# Tuning a minibinder against a Demequina nuclear transport factor 2 family protein

The binder covered an exposed strand edge on its target, a nuclear transport factor 2 family protein from Demequina, along with a neighbouring hydrophobic patch bordered by charged residues.

Target sequence: MHEAEKLERQAWEELSGGDPRTFFESVLAPEAVMVVPDVGVLERAEAIDSMATSQPWDLHTLDDMRVIAPREDVAVVVYRARAIRWDDQHVLHITSAYALLDGGWRLLAHQQTAASHPS

Starting minibinder, 69 residues: SALDRVFAAFLAVLDEFRAEFGREPGPSVALPQNDDGSFSYTLKMKKPHAELRAWLEEHLDAAIEAAQS

In silico complex, binder last:
Amino acid sequence: MHEAEKLERQAWEELSGGDPRTFFESVLAPEAVMVVPDVGVLERAEAIDSMATSQPWDLHTLDDMRVIAPREDVAVVVYRARAIRWDDQHVLHITSAYALLDGGWRLLAHQQTAASHPS
Amino acid sequence: SALDRVFAAFLAVLDEFRAEFGREPGPSVALPQNDDGSFSYTLKMKKPHAELRAWLEEHLDAAIEAAQS
Repeated sequence: MHEAEKLERQAWEELSGGDPRTFFESVLAPEAVMVVPDVGVLERAEAIDSMATSQPWDLHTLDDMRVIAPREDVAVVVYRARAIRWDDQHVLHITSAYALLDGGWRLLAHQQTAASHPS
Repeated sequence: SALDRVFAAFLAVLDEFRAEFGREPGPSVALPQNDDGSFSYTLKMKKPHAELRAWLEEHLDAAIEAAQS
């Protein structure tokens, strides 16, 4: 399993009752952005605070995951996430771009696109 | 698909848990599908509660079995 895929899966575990602040402080690149439906673009500090203060996911699954690694130092993870929190259900198509920086893989950009429920 | 059935079954287990015991202590469940097509899960609870954890594990295990038959 590619390290970028491991980090992406770990992000969801941390958001599901883990320690998201510590995780995203370590994995987000200095110029990282996260783009979230109905919110827009979150810069690094805003993204960390948002992840740290959100309610943990009650149930999630990630499927259709693909890793596009055209270079040794670049990886793009593309997948579908289904997640439930309280009464809210989310189906998201996600693209996350990683780069190998200073000996560690770092998240540069994370894009969520809201989708209808898949049949 | 088997994943869709297991996910729906896990949702039903969590609904039953909340009806029986309330929303706290709240579980967090991750449902990965293994490369061989089998299912595993990770269960976290913010305040460990052995009796409630055992209830959840029993019901989640049964949900996997039922959805695959």

All structures and binding changes here were predicted by computation, and none was observed in an experiment.

In the starting design, the binder's first strand paired with the target's edge through the backbones of V29 and L31. Its first helix laid F7, F10, L11 and L14 across the patch formed by target L59 and I84. Each trial ranked a variant against the running best, initially the starting design.

## Trial 1: L11M/T42K

With L11M/T42K, the binder was expected to bind far less tightly. Binder L11 had packed against target I84, while T42, on the binder's second strand, had only grazed target E13. The variant could not be placed reliably on the target, so its contacts were unknown. Both edits were dropped, and neither could be blamed alone.

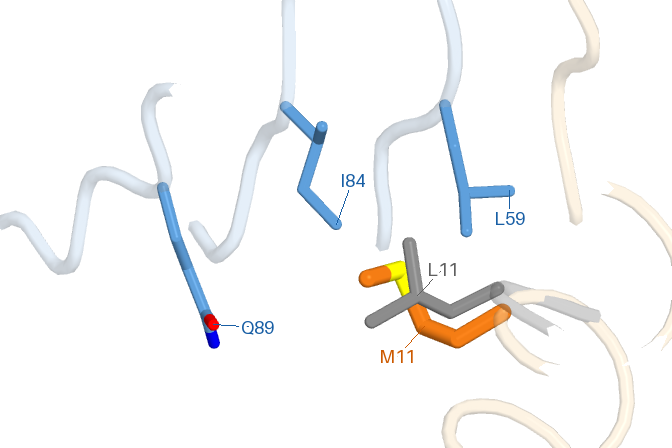
L11M is shown with the old side chain in gray, the new one in orange, and target L59, I84 and Q89 in blue. Dashes in these pictures mark polar contacts in a single prediction; the text goes by what most predictions agree on, which may be fewer bonds.

## Trial 2: F7T

If F7T went ahead, the running best was predicted to remain much the better binder. The ring of binder F7 had rested against target L59, H60, T61, R82 and I84. No dependable arrangement emerged with threonine, which was probably too small to fill that space. Phenylalanine stayed.

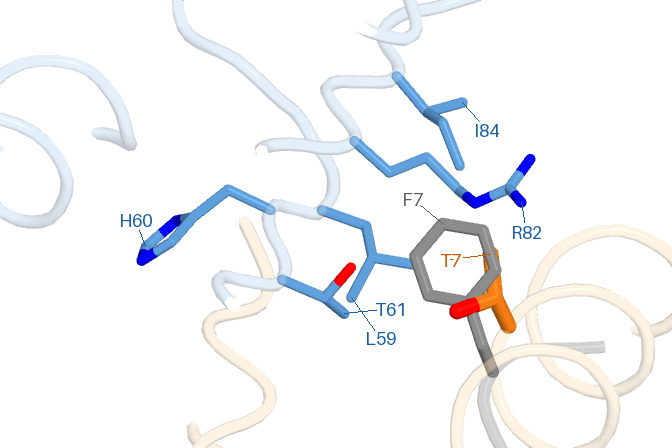
F7T is shown with target L59, H60, T61, R82 and I84.

## Trial 3: V29N

When V29N was assessed, its computed binding was far weaker than that of the running best. Binder V29 had made backbone hydrogen bonds with target D58 and H60 and packed against target L59. The variant's placement was uncertain, but asparagine is polar and less suited to strands than valine, so it may have disturbed both packing and pairing. The edit was set aside.

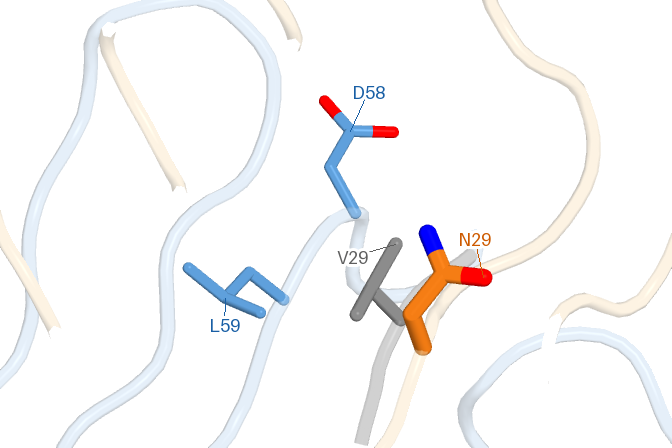
V29N is shown beside target D58 and L59.

## Trial 4: F7N

The F7N variant probably bound far worse, according to the prediction, and was not kept. The broad contact of binder F7, spanning target L59 to I84, gave way to an unresolved interface. As with threonine, a small polar side chain seemed a poor substitute for an aromatic ring.

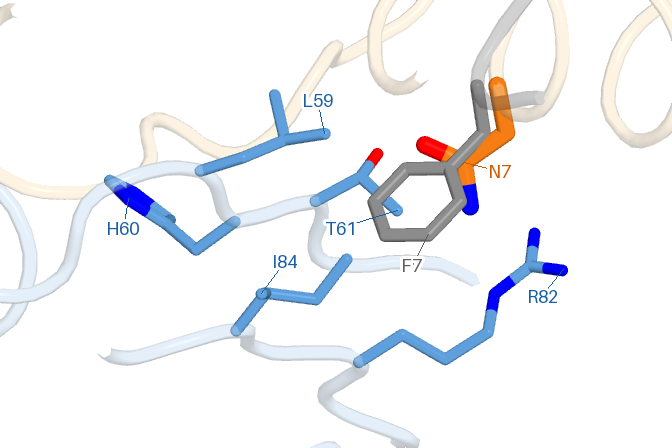
F7N, laid onto the earlier design's pose, is shown with target L59, H60, T61, R82 and I84.

## Trial 5: L11M/V29W

With L11M/V29W, binding was expected to be much looser. Binder L11 and V29 had covered target I84 and L59, respectively, and their replacements had no trustworthy contacts to compare. Tryptophan may have been too bulky beside the paired strands, although its effect could not be separated from the methionine's. Neither was retained.

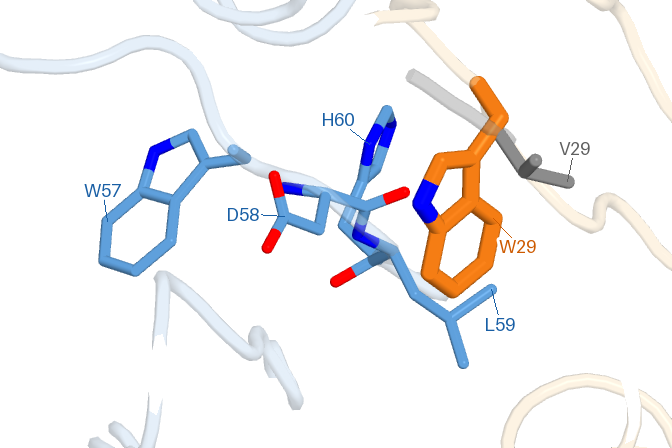
V29W, laid onto the earlier design's pose, is shown with target W57, D58, L59 and H60.

## Trial 6: T42D

Had T42D been adopted, the running best would have been the better binder by a wide predicted margin, so threonine stayed. Binder T42 had only brushed target E13, and the variant lacked a reliable bound structure. Repulsion from that glutamate was possible, but the earlier variant carrying lysine had also fared badly. Losing threonine's preference for strands would fit both results, though the contacts did not settle the matter.

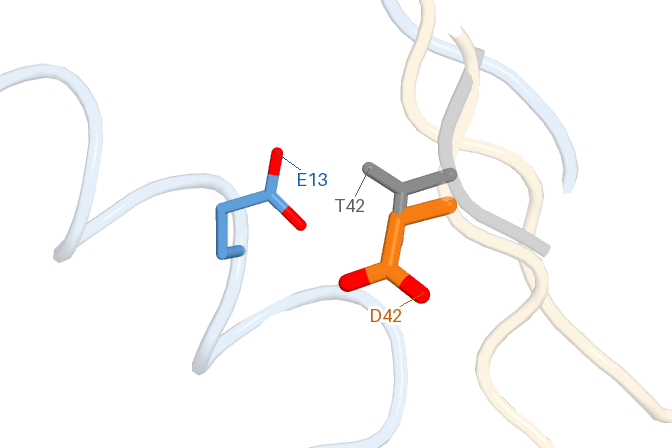
T42D is shown near target E13.

## Trial 7: A30G

Assessed for binding, the A30G variant was modelled as far weaker than the running best and was discarded. Binder A30, in the first strand, had made only glancing contact with target E13 and H60, too little to explain the loss. The variant could not be positioned with confidence. Glycine's flexibility may have loosened the strand that paired with the target.

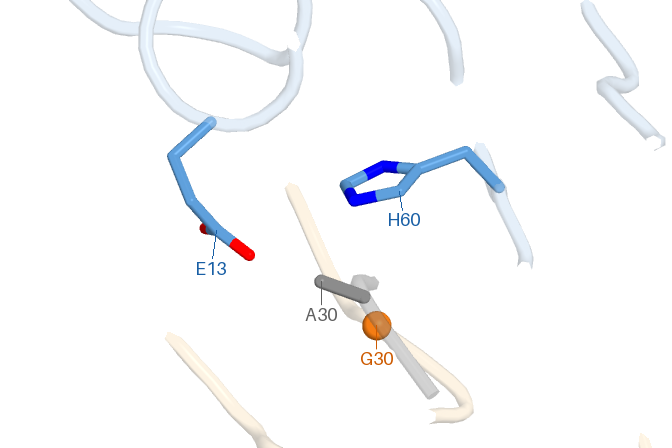
A30G is shown with target E13 and H60.

## Trial 8: F7A/R23K

The F7A/R23K variant was predicted to bind far worse. Binder F7 had lain on the hydrophobic patch, while R23, in a binder loop, had packed against target W86 and formed a salt bridge with target D87. No credible complex resulted, and both edits were dropped. Earlier trials made the missing ring a plausible cause, but the lysine's share remained unknown.

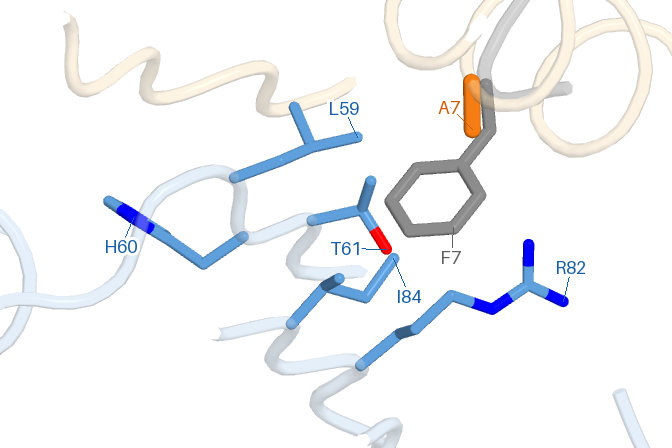
F7A is shown with target L59, H60, T61, R82 and I84.

## Trial 9: V29L/L31H

With V29L/L31H, the binder was expected to hold the target far less tightly. The backbones of binder V29 and L31 had between them hydrogen-bonded to target D58, H60 and T61, whereas the variant's contacts could not be established. Side chains influence how a strand sits, so a change of shape or polarity may have upset the pairing. Neither edit went forward.

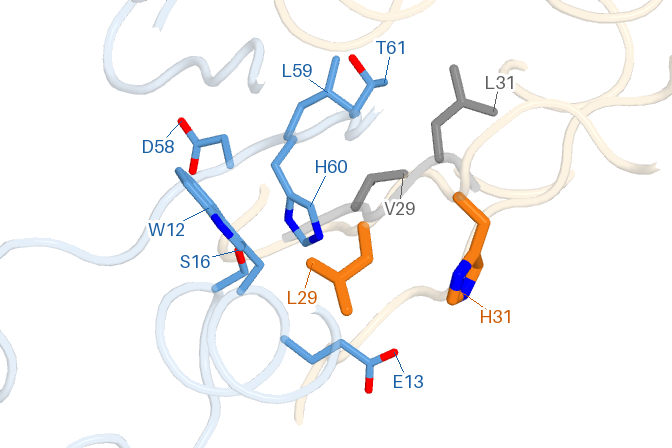
V29L/L31H is shown with target W12, E13, S16, D58, L59, H60 and T61.

## Trial 10: D4E/F10Q

If D4E/F10Q went ahead, the running best was predicted to stay far superior as a binder. Binder D4 had formed a salt bridge with target R82, and binder F10 had packed against target L59. How the variant would sit was unclear. Glutamate kept the charge with a longer reach, while glutamine gave up a hydrophobic ring, and either could have mattered. The starting design remained the running best.

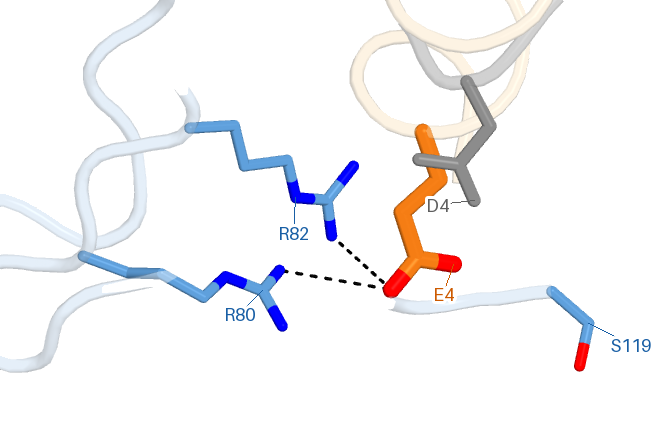
D4E is shown with target R80, R82 and S119.

## Trial 11: A8D/L11R

When A8D/L11R was assessed, its computed binding was far stronger than that of the running best. Binder A8, in the first helix, had made no steady target contact, whereas D8 formed a salt bridge with target R82. Binder R11 kept leucine's packing against target I84 and added a hydrogen bond to the backbone of target D87. Arginine can do both because a hydrocarbon stem carries its polar tip.

Elsewhere, binder D4 gained a salt bridge with target R80, and binder F7 and Q33 gained packing against target A83 and D63, respectively. Binder L14 lost its contact with target L59, as did binder K44 with target G17. Better polar pairing around the hydrophobic patch probably helped, though neither edit was tested alone. Both were carried forward in the new running best.

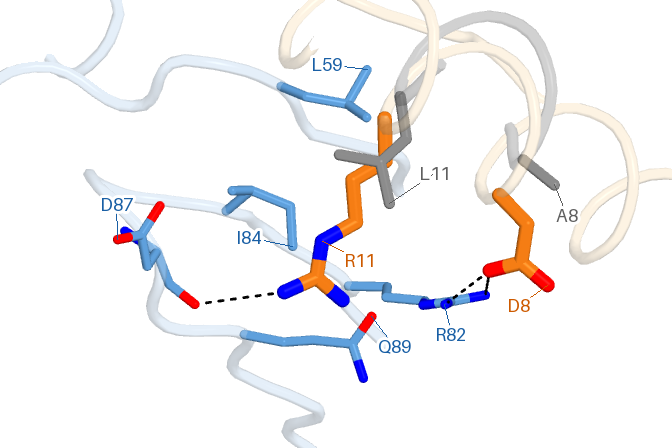
A8D/L11R is shown with target L59, R82, I84, D87 and Q89.

## Trial 12: P32Q

The P32Q variant probably bound better, by the prediction, and became the running best. Both proline and glutamine at this position in the binder's first strand only skimmed target T61, so direct contact did not explain the gain. Proline lacks a backbone amide hydrogen and restricts strand geometry, and replacing it may have let the strand settle.

Binder L14 shifted from target D58 back to L59, and binder A30 now packed against target H60. Binder Q33 lost its contacts with target D63 and D64.

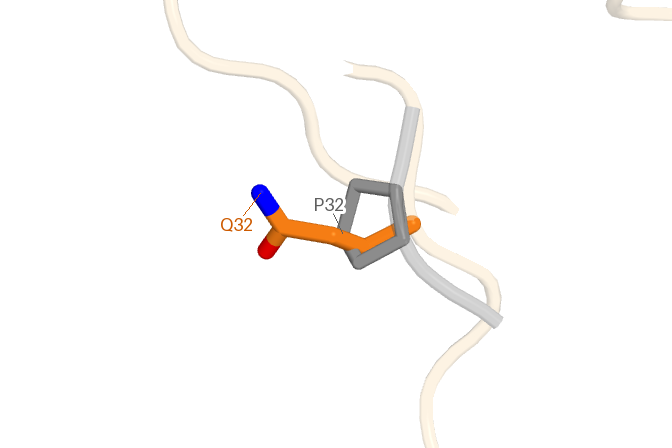
P32Q is shown with no target residue close enough to be drawn.

## Trial 13: F7E/L14M

With F7E/L14M, the binder was expected to bind much less tightly. Binder E7 hydrogen-bonded to target T61 and touched target R82, but lost the ring's packing against target L59, H60, A83 and I84. Binder M14 lay against target D58 instead of L59. The salt bridge from binder D4 to target R82 also disappeared, as did the hydrogen bond from binder L31 to target T61.

New polar contacts, including one from binder R11 to target Q89, apparently could not make up for these losses. That agreed with the other F7 variants, although L14M may have contributed. Both edits were rejected.

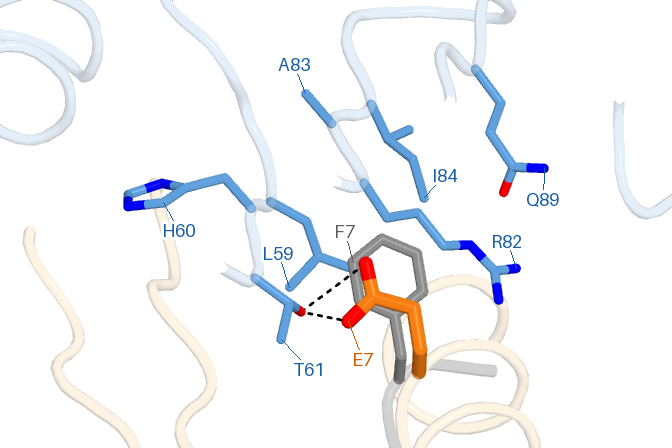
F7E is shown with target L59, H60, T61, R82, A83, I84 and Q89.

## Trial 14: L14E/P27W

Had L14E/P27W gone ahead, the running best would have remained the better binder in the prediction. Binder L14 had packed against target L59, whereas E14 put a negative charge near target D58. Binder W27, in the first strand, scarcely reached target W57 and D58, adding little over proline. Binder R11 and R23 also lost their respective contacts with target D87 and W86. Trading packing for repulsion was a plausible cause, though not an isolated one, and neither edit was kept.

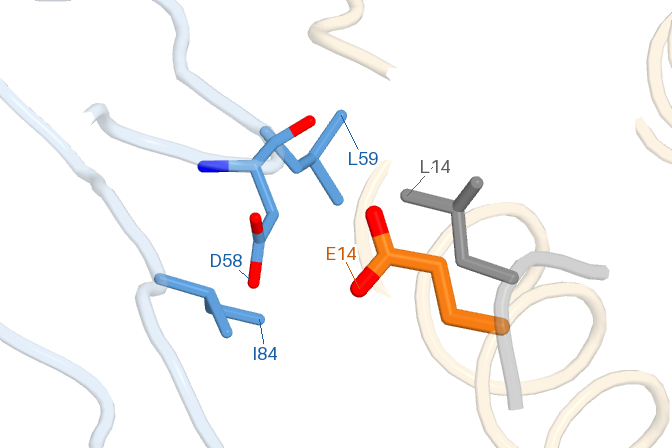
L14E is shown with target D58, L59 and I84.

## Trial 15: L3Y

Assessed against the running best, L3Y gave far weaker modelled binding. In the binder's first helix, tyrosine kept leucine's packing against target T61 and D63, and added hydrogen bonds to target T61 and the backbone of target L62. However, binder F7 lost contact with target A83, and binder L14 with target L59. The larger ring may have nudged the helix away from its best fit. Leucine stayed.

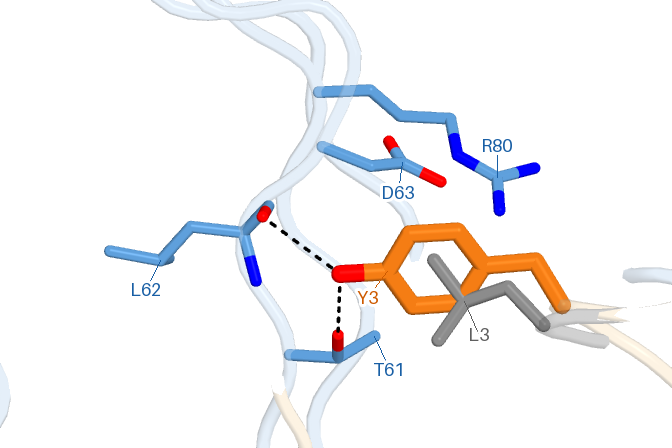
L3Y is shown with target T61, L62, D63 and R80.

## Trial 16: R11E/A50P

The R11E/A50P variant was predicted to bind about equally well, leaving the running best unchanged. Binder E11 still packed against target I84 and hydrogen-bonded to target Q89 in place of the D87 backbone. Position 50, in the binder's second helix, had no steady target contact before or after. Binder D4 gained contact with target P118, while binder R23 lost target W86. Unless the edits offset each other, position 11 did not seem to require a positive charge.

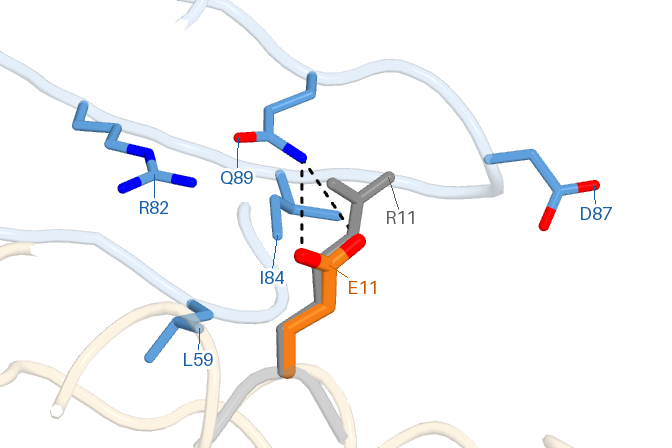
R11E is shown with target L59, R82, I84, D87 and Q89.

## The final design: A8D/L11R/P32Q

The best design overall carried A8D/L11R/P32Q. It ranked far above the start in predicted binding, and its interface was modelled with confidence.

Final sequence: SALDRVFDAFRAVLDEFRAEFGREPGPSVALQQNDDGSFSYTLKMKKPHAELRAWLEEHLDAAIEAAQS

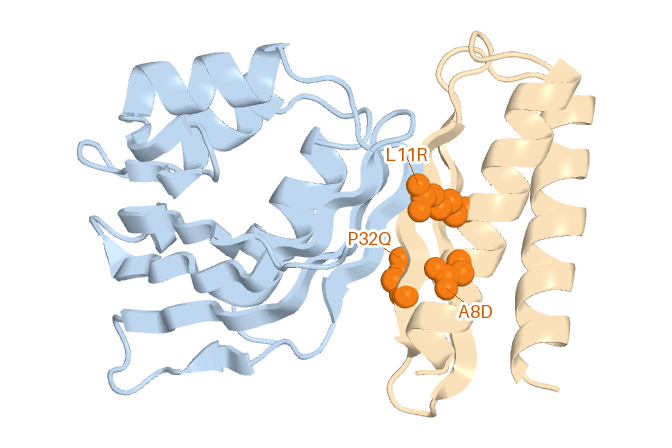
The whole final complex is shown with the target in pale blue, the binder in pale orange, and the A8D/L11R/P32Q side chains as orange spheres.

## What this target wanted from a binder

The predictions favored a hydrophobic helix face over target L59 and I84, centred on an aromatic binder F7. Every variant that made this position small or polar fared far worse. Nonpolar F10 and L14 on the binder also appeared useful, though they were changed only alongside other residues. At binder position 3, leucine was preferred to the larger tyrosine despite the latter's extra hydrogen bonds.

They also favored a well-formed strand along target D58 to T61, with binder V29, A30 and L31 preserved, glutamine rather than proline at position 32, and T42 retained on the second strand.

Around the patch, the favored arrangement set acidic binder D4 and D8 against the basic pair of target R80 and R82. Binder position 11 suited a long side chain able to pack against target I84 and hydrogen-bond nearby, apparently with either charge. The predictions argued against glycine at binder position 30 and asparagine at 29 and, less certainly, against extra bulk at 29 or an acid beside target D58.